Student: What are the two sequences?

Tutor: The target is a bacterial transcriptional regulator: MEAVSHRDRALEVARQCGIARGRDFDAAGVTRATVKRLCDQGVLQQIGRGLYKLADAPVDSGTSLAEAARIQPRGVICLLSALQFHELTTQTPHMVWMMLGQKDWAPVNASVALKIVRASGEALTAGVETHMIDGVPVPITDPAKTVADCFKHRNKIGIDVAVEALRDFMKIRSRRDLNQIYRYAQLDRVQSVMRPYLEAIV

The starting binder is a nanobody, numbered sequentially along its chain: QVQLVESGGGLVQAGGSLRLSCAASRSNFDDYLIGWYRQAPGKQRELVADILSKGTANYADSVKGRFTIARDNAKNTAYLQMNSLKPEDTAVYYCNALNIFDPSENLWGQGTQVTVSS

Folding the sequences together gives this model.
């Protein structure tokens, strides 16, 4: 065993986790005083209550999704953020759109700006994929569920955004994709709203 | 009920051509994604080509440039023009109609044999 400093140990924890929690440092034998000192020195950045990352870690849209998933692991990336992830929009979201259960705690004062929508039952759980982003498991709605949800929430994100997403989704069509979007449109009760746009596209 | 009837299969020499037809009876034909699939002995059924009601078509890489799918919505008929046929094109060819607005409605023809001899 080589001897390593508390600083070196803390950096390795943050590197391996992407976003480290206080308990991850505890498990590695890194004191809270060391973590605070590294934050004061600008080596670590606190991004939420008990959440830390390397201050010099690259920043991109995937990094924001990973930070959001660490802050609230029960949240599902949805709507405009999922559209961007799946390349189904020309829009650039300025917040991370996250779907939560009715009783799930909504983070406040998070370093990543979150836009919360609420869902329950199958509306929350259907069509969820897990993607590994910066070492973080990130739940994201699949392309078909994302498009259906955009029609459901068209008053928040705009009907033009939803229609663009449907058009782009249909360009990459497969038999499975057609079955999936039909199913999720029924679940979200948007079949009637979607049908005239789908007729125009096909 | 919608029924699909294929025709136009047969035996042809390599380099030859065949035209398959798929006729649909009493249907809202425009609602369907129409496709041709093929299955060679011992192989899985594979998509050859499909076409939406407004004419947007997709092709398997193995047939691009040689096969052309078309549809005549007024006649409730789709066609597969197969040119420059190769022995590896030998298979049973199936017409498929998938209702875009209710994908539980997924209809298959009986198939037509295409045999390409060298």
């Amino acid at each position: 065993m080589e001897a390593v400093s508390h600083r070196d140990r803390a950096l390795e924890v943050a590197r391996q986790c992407g976003i480290a929690r206080g308990r991850d440092f505890d498990a590695a034998g890194v004191t809270r005083a060391t973590v605070k000192r590294l934050c004061d020195q600008g080596v670590l950045q606190q991004i939420g209550r008990g959440l830390y990352k390397l201050a010099d870690a690259p920043v991109d849209s995937g990094t924001s999704l990973a930070e959001a998933a660490r802050i609230q692991p029960r949240g599902v990336i949805c709507l405009l953020s999922a559209l961007q992830f799946h390349e189904l929009t020309t829009q650039t979201p300025h917040m991370v759109w996250m779907m939560l259960g009715q009783k799930d705690w909504a983070p406040v004062n998070a370093s990543v700006a979150l836009k919360i929508v609420r869902a329950s039952g199958e509306a929350l759980t259907a069509g969820v994929e897990t993607h590994m982003i910066d070492g973080v498991p990130v739940p994201i709605t699949d392309p078909a569920k994302t498009v259906a949800d955009c029609f459901k929430h068209r008053n928040k994100i705009g009907i033009d955004v939803a229609v663009e997403a449907l058009r782009d989704f249909m360009k990459i069509r497969s038999r499975r994709d057609l079955n999936q979007i039909y199913r999720y449109a029924q679940l979200d009760r948007v079949q009637s709203v979607m049908r005239p746009y789908l007729e125009a596209i096909v | 009920q919608v029924q699909l009837v294929e025709s136009g299969g047969g035996l042809v020499q390599a380099g030859g051509s065949l035209r398959l037809s798929c006729a649909a009876s009493r249907s809202n034909f425009d609602d369907y994604l129409i496709g041709w699939y093929r299955q060679a002995p011992g192989k899985q059924r594979e998509l050859v080509a499909d076409i939406l009601s407004k004419g947007t078509a997709n092709y398997a890489d193995s047939v691009k440039g040689r096969f052309t799918i078309a549809r005549d919505n007024a006649k409730n008929t789709a066609y597969l023009q197969m040119n420059s046929l190769k022995p590896e094109d030998t298979a049973v060819y199936y017409c498929n109609a998938l209702n875009i607005f209710d994908p539980s409605e997924n209809l298959w023809g009986q198939g037509t044999q295409v045999t390409v001899s060298s």

Student: Where do they meet?

Tutor: At the target's C-terminal helices and adjoining loops. The site offers charged side chains, including Arg173, Arg175 and Glu199, alongside hydrophobic ones such as Leu178, Leu198 and the terminal Val202. The nanobody reaches it mostly through CDR2 and CDR3. All structures and outcomes here are model predictions, so experiments might show something different. Each mutant is compared with the parent, meaning the best design so far.

Student: Would Leu52→Ala/Phe101→Met hurt how this binder sticks to the target?

Tutor: Yes, it's predicted to hurt badly. In the parent, CDR2's Leu52 lies against target Arg173 and Val202, and CDR3's Phe101 against target Arg195, Leu198 and Glu199. The mutant has no reliable placement. Alanine removes hydrophobic surface and methionine replaces a rigid ring with a flexible chain, so either could be responsible.

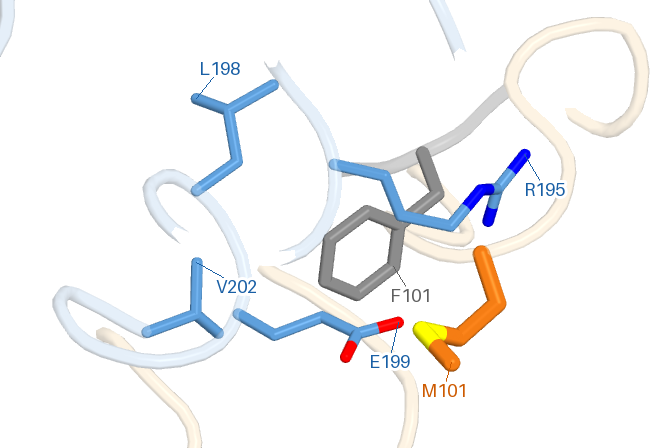
Binder Phe101→Met near target Arg195, Leu198, Glu199 and Val202, with the old side chain gray, the new one orange and target residues blue. Throughout, dashed lines are the polar contacts of just the one model drawn; the text counts only contacts that most of the models share.

Student: Does Asp50→Tyr/Phe101→Trp leave the target bound more firmly than the parent does?

Tutor: No, far less firmly, by prediction. Asp50 in CDR2 forms a salt bridge with target Arg173, which neutral tyrosine cannot do. Tryptophan also puts a larger ring beside the target's last helix. Lost charge and crowding are both plausible, but without a trustworthy pose neither can be singled out.

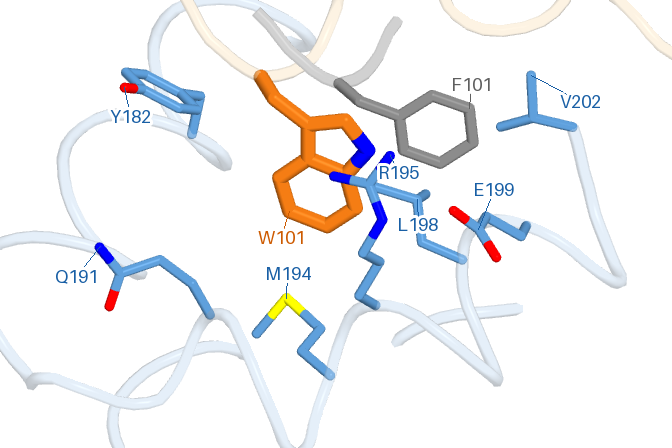
Binder Phe101→Trp with target Tyr182, Arg195, Leu198 and Glu199 among its neighbors.

Student: How would you classify Asn96→Lys/Ile100→Met: affinity-enhancing, affinity-reducing or neutral?

Tutor: Strongly affinity-reducing, as modelled. Both positions are in CDR3, where Asn96 hydrogen-bonds to target Arg175 and Ile100 touches target Leu198. The mutant's binding mode is unresolved. Lysine would bring a positive charge near that arginine, and methionine may fit less snugly than branched isoleucine.

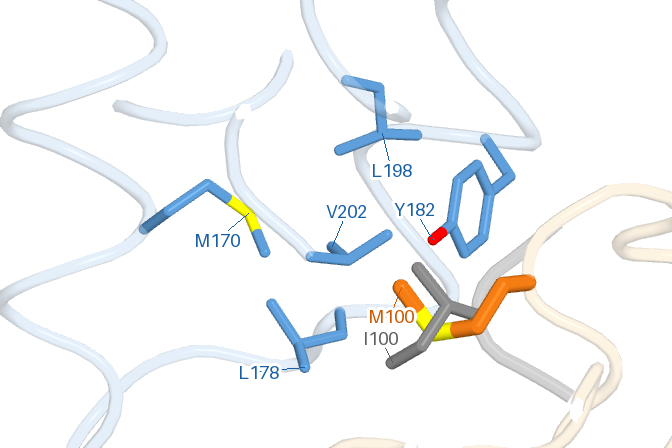
Binder Ile100→Met near target Met170, Leu178, Leu198 and Val202.

Student: With Leu98→Ile/Ile100→Leu, is binding tightened or loosened?

Tutor: Greatly loosened, by the look of the prediction. In the parent's CDR3, Leu98 rests on target Leu178 and Ile100 on target Leu198, whereas the mutant finds no convincing pose. These substitutions keep size and hydrophobicity and only move the branch points, which suggests that shape matters at one or both positions.

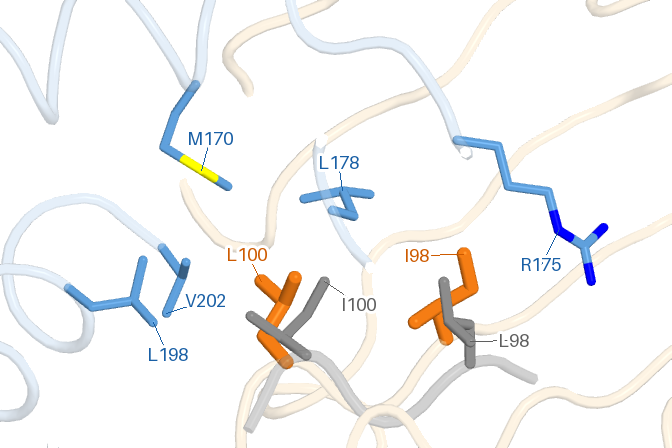
Binder Leu98→Ile/Ile100→Leu near target Arg175, Leu178, Leu198 and Val202.

Student: Would ordering Leu52→Gly/Asp102→Glu give me a better binder than I have now?

Tutor: No, expect a much worse one, with no dependable placement. Glycine removes the side chain that covers target Arg173 and Val202, while Asp102 in CDR3 only grazes target Tyr182 to begin with. Both mutants that shrink Leu52 fare poorly, hinting that its bulk is useful, though each carries a second substitution.

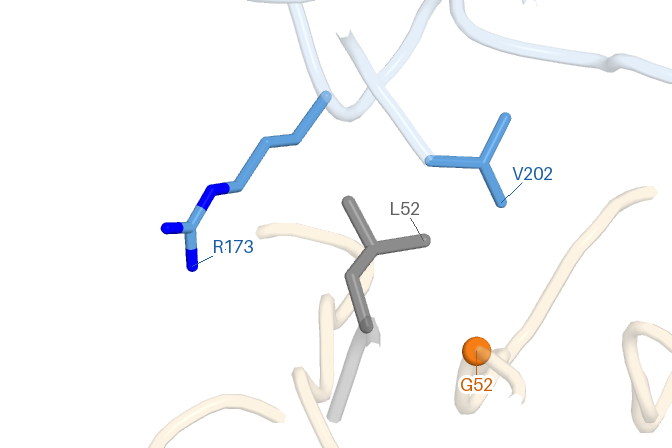
Binder Leu52→Gly beside target Arg173 and Val202.

Student: Would Leu33→Phe/Asp50→Tyr hurt binding?

Tutor: Yes, it's predicted to hurt severely. Leu33 in CDR1 leans on target Arg173, the same residue that Asp50 pairs with. Two aromatic rings may crowd that arginine while depriving it of its countercharge. The new contacts can't be read reliably, and the tyrosine's effect again isn't isolated.

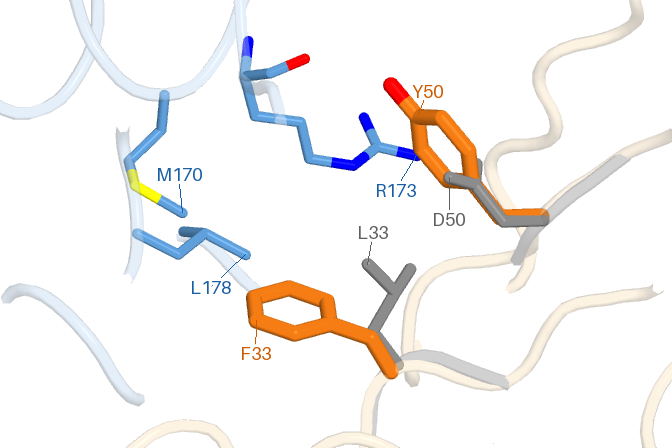
Binder Leu33→Phe/Asp50→Tyr, overlaid on the parent's pose, near target Met170, Arg173 and Leu178.

Student: I'm curious whether Asn96→Glu/Pro103→Tyr holds the target more firmly.

Tutor: No, the computed hold is far weaker, and the pose is uncertain. Glutamate might seem a natural replacement for Asn96 opposite target Arg175, but its longer reach may not fit. Pro103 sits against target Tyr182 and probably stiffens CDR3, so a bulky tyrosine there could also be the cause.

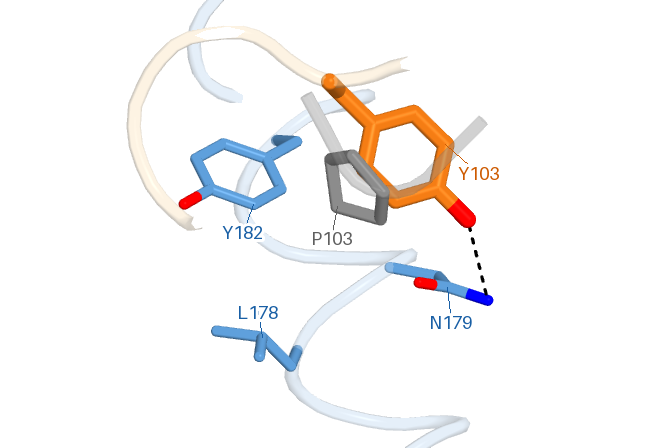
Binder Pro103→Tyr near target Leu178, Asn179 and Tyr182.

Student: Which class does Asp31→Phe/Phe101→Leu fall into?

Tutor: Affinity-enhancing, by prediction, and it becomes the parent. Asp31 in CDR1 has no lasting target contact, whereas Phe31 settles against target Glu199 and Val202. Leu101 keeps the old ring's contacts with target Arg195, Leu198 and Glu199, and binder Ile100 now reaches target Val202. Covering more hydrophobic surface and removing an acid near target Glu199 could both help, though the credit belongs to the pair.

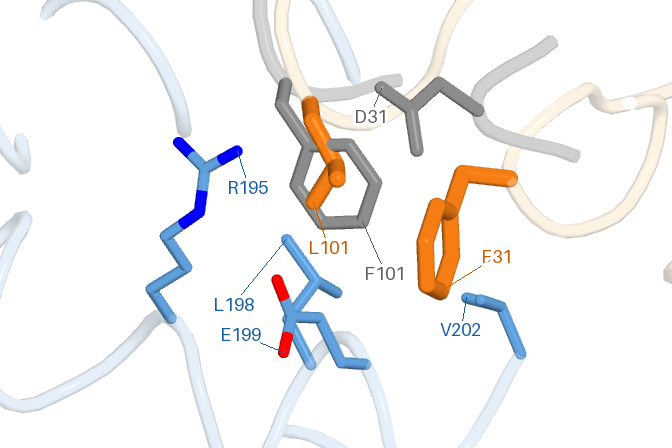
Binder Asp31→Phe/Phe101→Leu with target Arg195, Leu198, Glu199 and Val202.

Student: Does Thr56→Asn/Ser104→Thr tighten or loosen binding?

Tutor: It tightens it in the model, so both substitutions carry forward. Thr56 in CDR2 hydrogen-bonds to target Arg173 through its backbone. Asn56 keeps that bond and adds one from its side chain, whose amide suits an arginine. Position 104 in CDR3 has no stable contact either way, while binder Ile100 gains target Leu178. The added hydrogen bond is a tempting explanation, but Thr104 might act through the loop's shape.

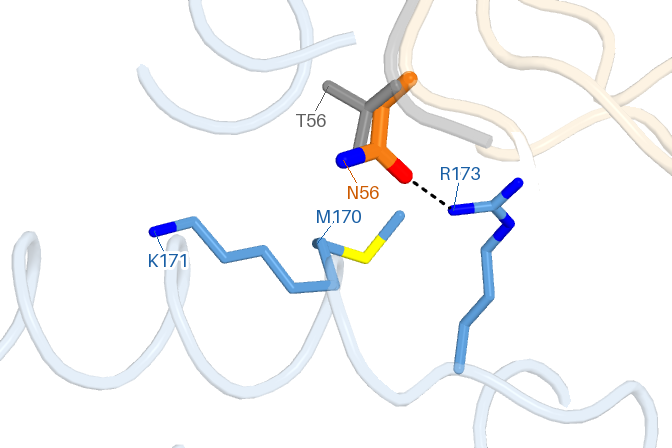
Binder Thr56→Asn near target Met170, Lys171 and Arg173.

Student: Would ordering Asn56→Val/Asn106→Asp get me a better binder?

Tutor: No, a roughly equivalent one is expected, so the parent stays. Val56 retains the backbone bond to target Arg173 but loses the side-chain bond. In CDR3, Asp106 turns a hydrogen bond with target Arg175 into a salt bridge, and Ile100 slips off target Leu178. Gains and losses may cancel, or each may matter little.

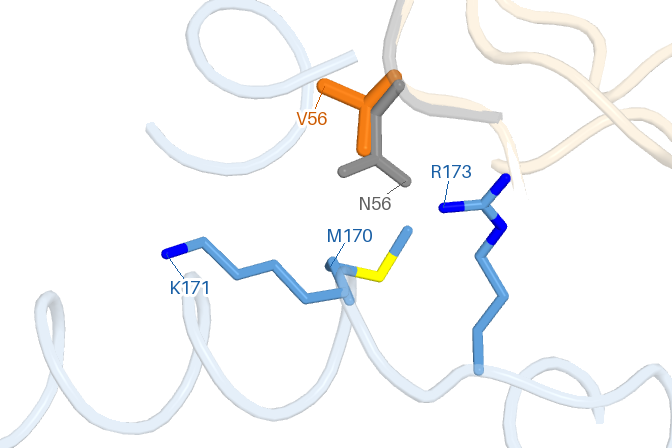
Binder Asn56→Val near target Met170, Lys171 and Arg173.

Student: Would Ile100→Val hurt how it sticks?

Tutor: No, it should actually help, according to the prediction, and this is the new parent. Ile100 by now touches target Met170, Leu178 and Val202, and valine keeps the last two. Binder Asn58 gains a hydrogen bond to the backbone of target Arg173, while binder Leu33 loses contact with that residue. Valine is smaller but still branches next to the backbone, unlike the methionine and leucine in earlier mutants, so it may let the binder seat better.

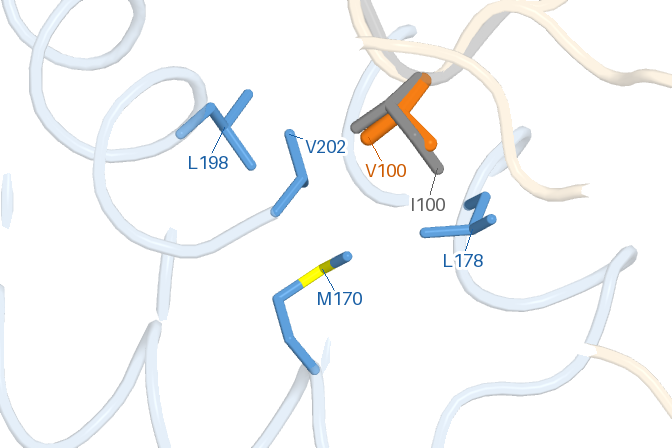
Binder Ile100→Val among target Met170, Leu178, Leu198 and Val202.

Student: Does Ile34→Met leave the target more firmly bound?

Tutor: No, less firmly, as computed. Neither side chain at this CDR1 position makes sustained contact with the target, so the contacts don't explain it. An effect on the nanobody's own packing is possible.

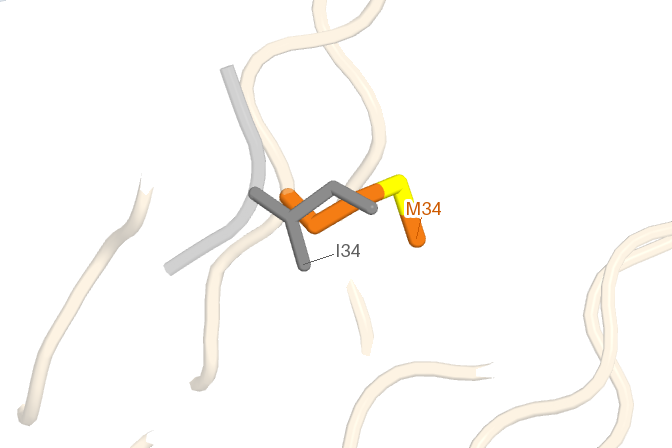
Binder Ile34→Met, with no target residue close enough to be drawn.

Student: Is Leu101→Gln enhancing, reducing or neutral?

Tutor: Sharply affinity-reducing, by prediction. Leu101 lies against target Leu198 and Glu199, but glutamine merely brushes target Arg195 and Glu199, and the binder shifts. Its Phe31 leaves target Glu199 and Val202, and its Asp50 loses the salt bridge to target Arg173. New contacts, from binder Leu33 to target Leu178 and from framework Tyr37 to target Asp177 and Asn179, don't compensate. As a lone substitution, this is good evidence that a hydrophobic side chain here anchors the pose.

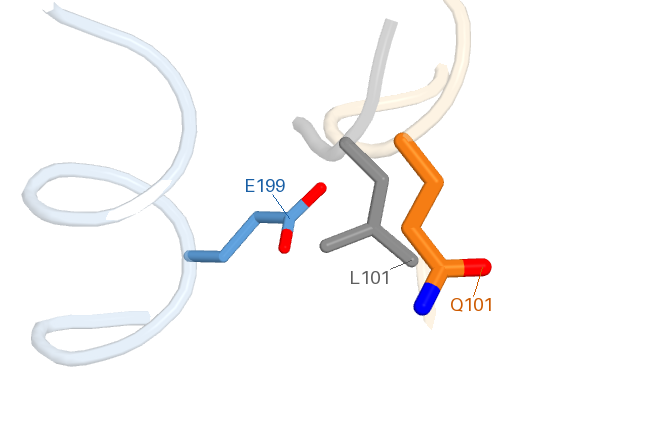
Binder Leu101→Gln near target Glu199, with the parent overlaid on the mutant's pose.

Student: With Ile34→Met/Ser53→Gly, is binding tighter or looser?

Tutor: Seemingly neither in the model, so the parent is kept. Met34 still sits away from the target, and CDR2's position 53 only skims target Val202 as either serine or glycine. Binder Leu52 picks up target Met170, while Val100 loses target Leu178. Since Met34 alone is unfavorable, glycine appears to offset it, perhaps by letting CDR2 adjust.

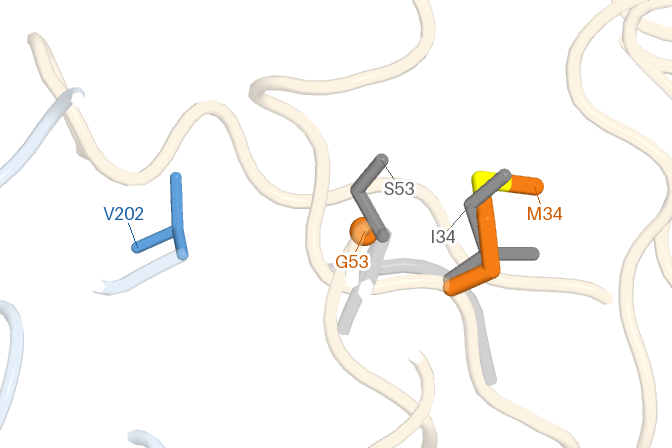
Binder Ile34→Met/Ser53→Gly, shown with target Val202.

Student: Would ordering Ile51→Leu/Lys54→Arg give me a better binder?

Tutor: No, a worse one is predicted. In CDR2, Ile51 has marginal contact with target Arg173, and leucine has none that lasts. Lys54 hydrogen-bonds to the backbone of target Ala200 and Val202, whereas arginine keeps only its bond and packing with the latter. Binder Leu33 regains target Arg173, but Asn56's side chain and Asn58 lose their bonds to it. Either substitution may be nudging CDR2 out of position.

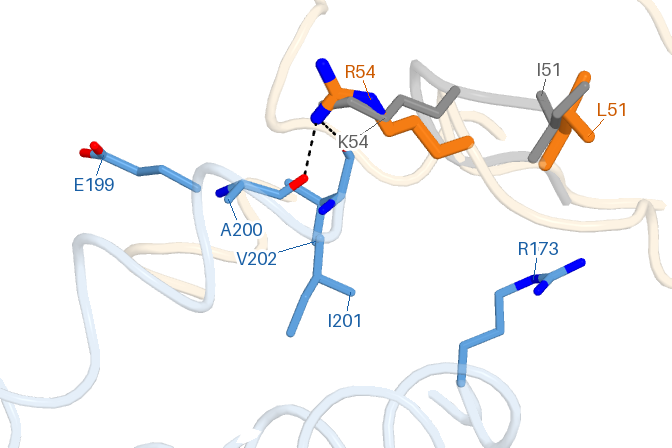
Binder Ile51→Leu/Lys54→Arg near target Arg173, Glu199, Ala200 and Val202.

Student: Which design comes out best overall?

Tutor: The one carrying Asp31→Phe/Thr56→Asn/Ile100→Val/Phe101→Leu/Ser104→Thr. Its predicted binding is far better than the starting design's, with moderate confidence in the interface.

Its sequence is: QVQLVESGGGLVQAGGSLRLSCAASRSNFDFYLIGWYRQAPGKQRELVADILSKGNANYADSVKGRFTIARDNAKNTAYLQMNSLKPEDTAVYYCNALNVLDPTENLWGQGTQVTVSS

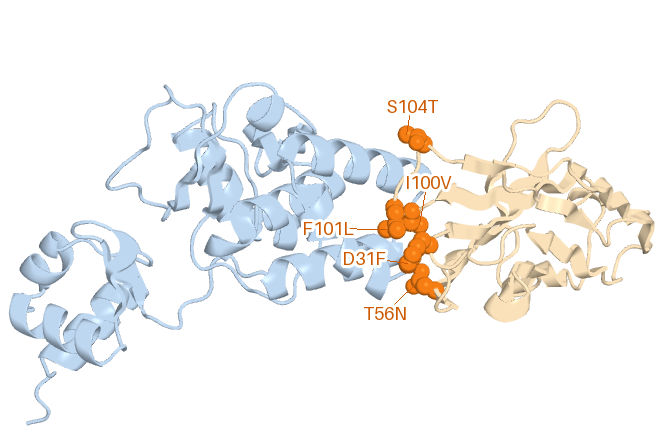
The whole final complex, with the target pale blue, the binder pale orange and side chains that differ from the start as orange spheres.

Student: So what does this target want from a binder?

Tutor: The predictions favor well-fitted hydrophobic side chains over target Leu178, Leu198 and Val202. The binder supplies these through Phe31, Leu52, Leu98, a small branched Val100 and Leu101, with the clearest evidence at the last two.

They also favor polar partners around that patch. Target Arg173 takes an acid at binder position 50 and hydrogen bonds from Asn56 and Asn58, while binder Lys54 reaches the target's terminal backbone. Target Arg175 meets binder Asn106 and framework Trp108, and target Tyr182 meets binder Asp102 and Pro103.

They argue against glutamine at binder position 101 and against Met34 on its own. More tentatively, because these come only in pairs, avoid shrinking Leu52, placing rings at 33, 50 or 103, putting a long charged side chain at 96, or replacing the close-in branch at 100 with leucine or methionine.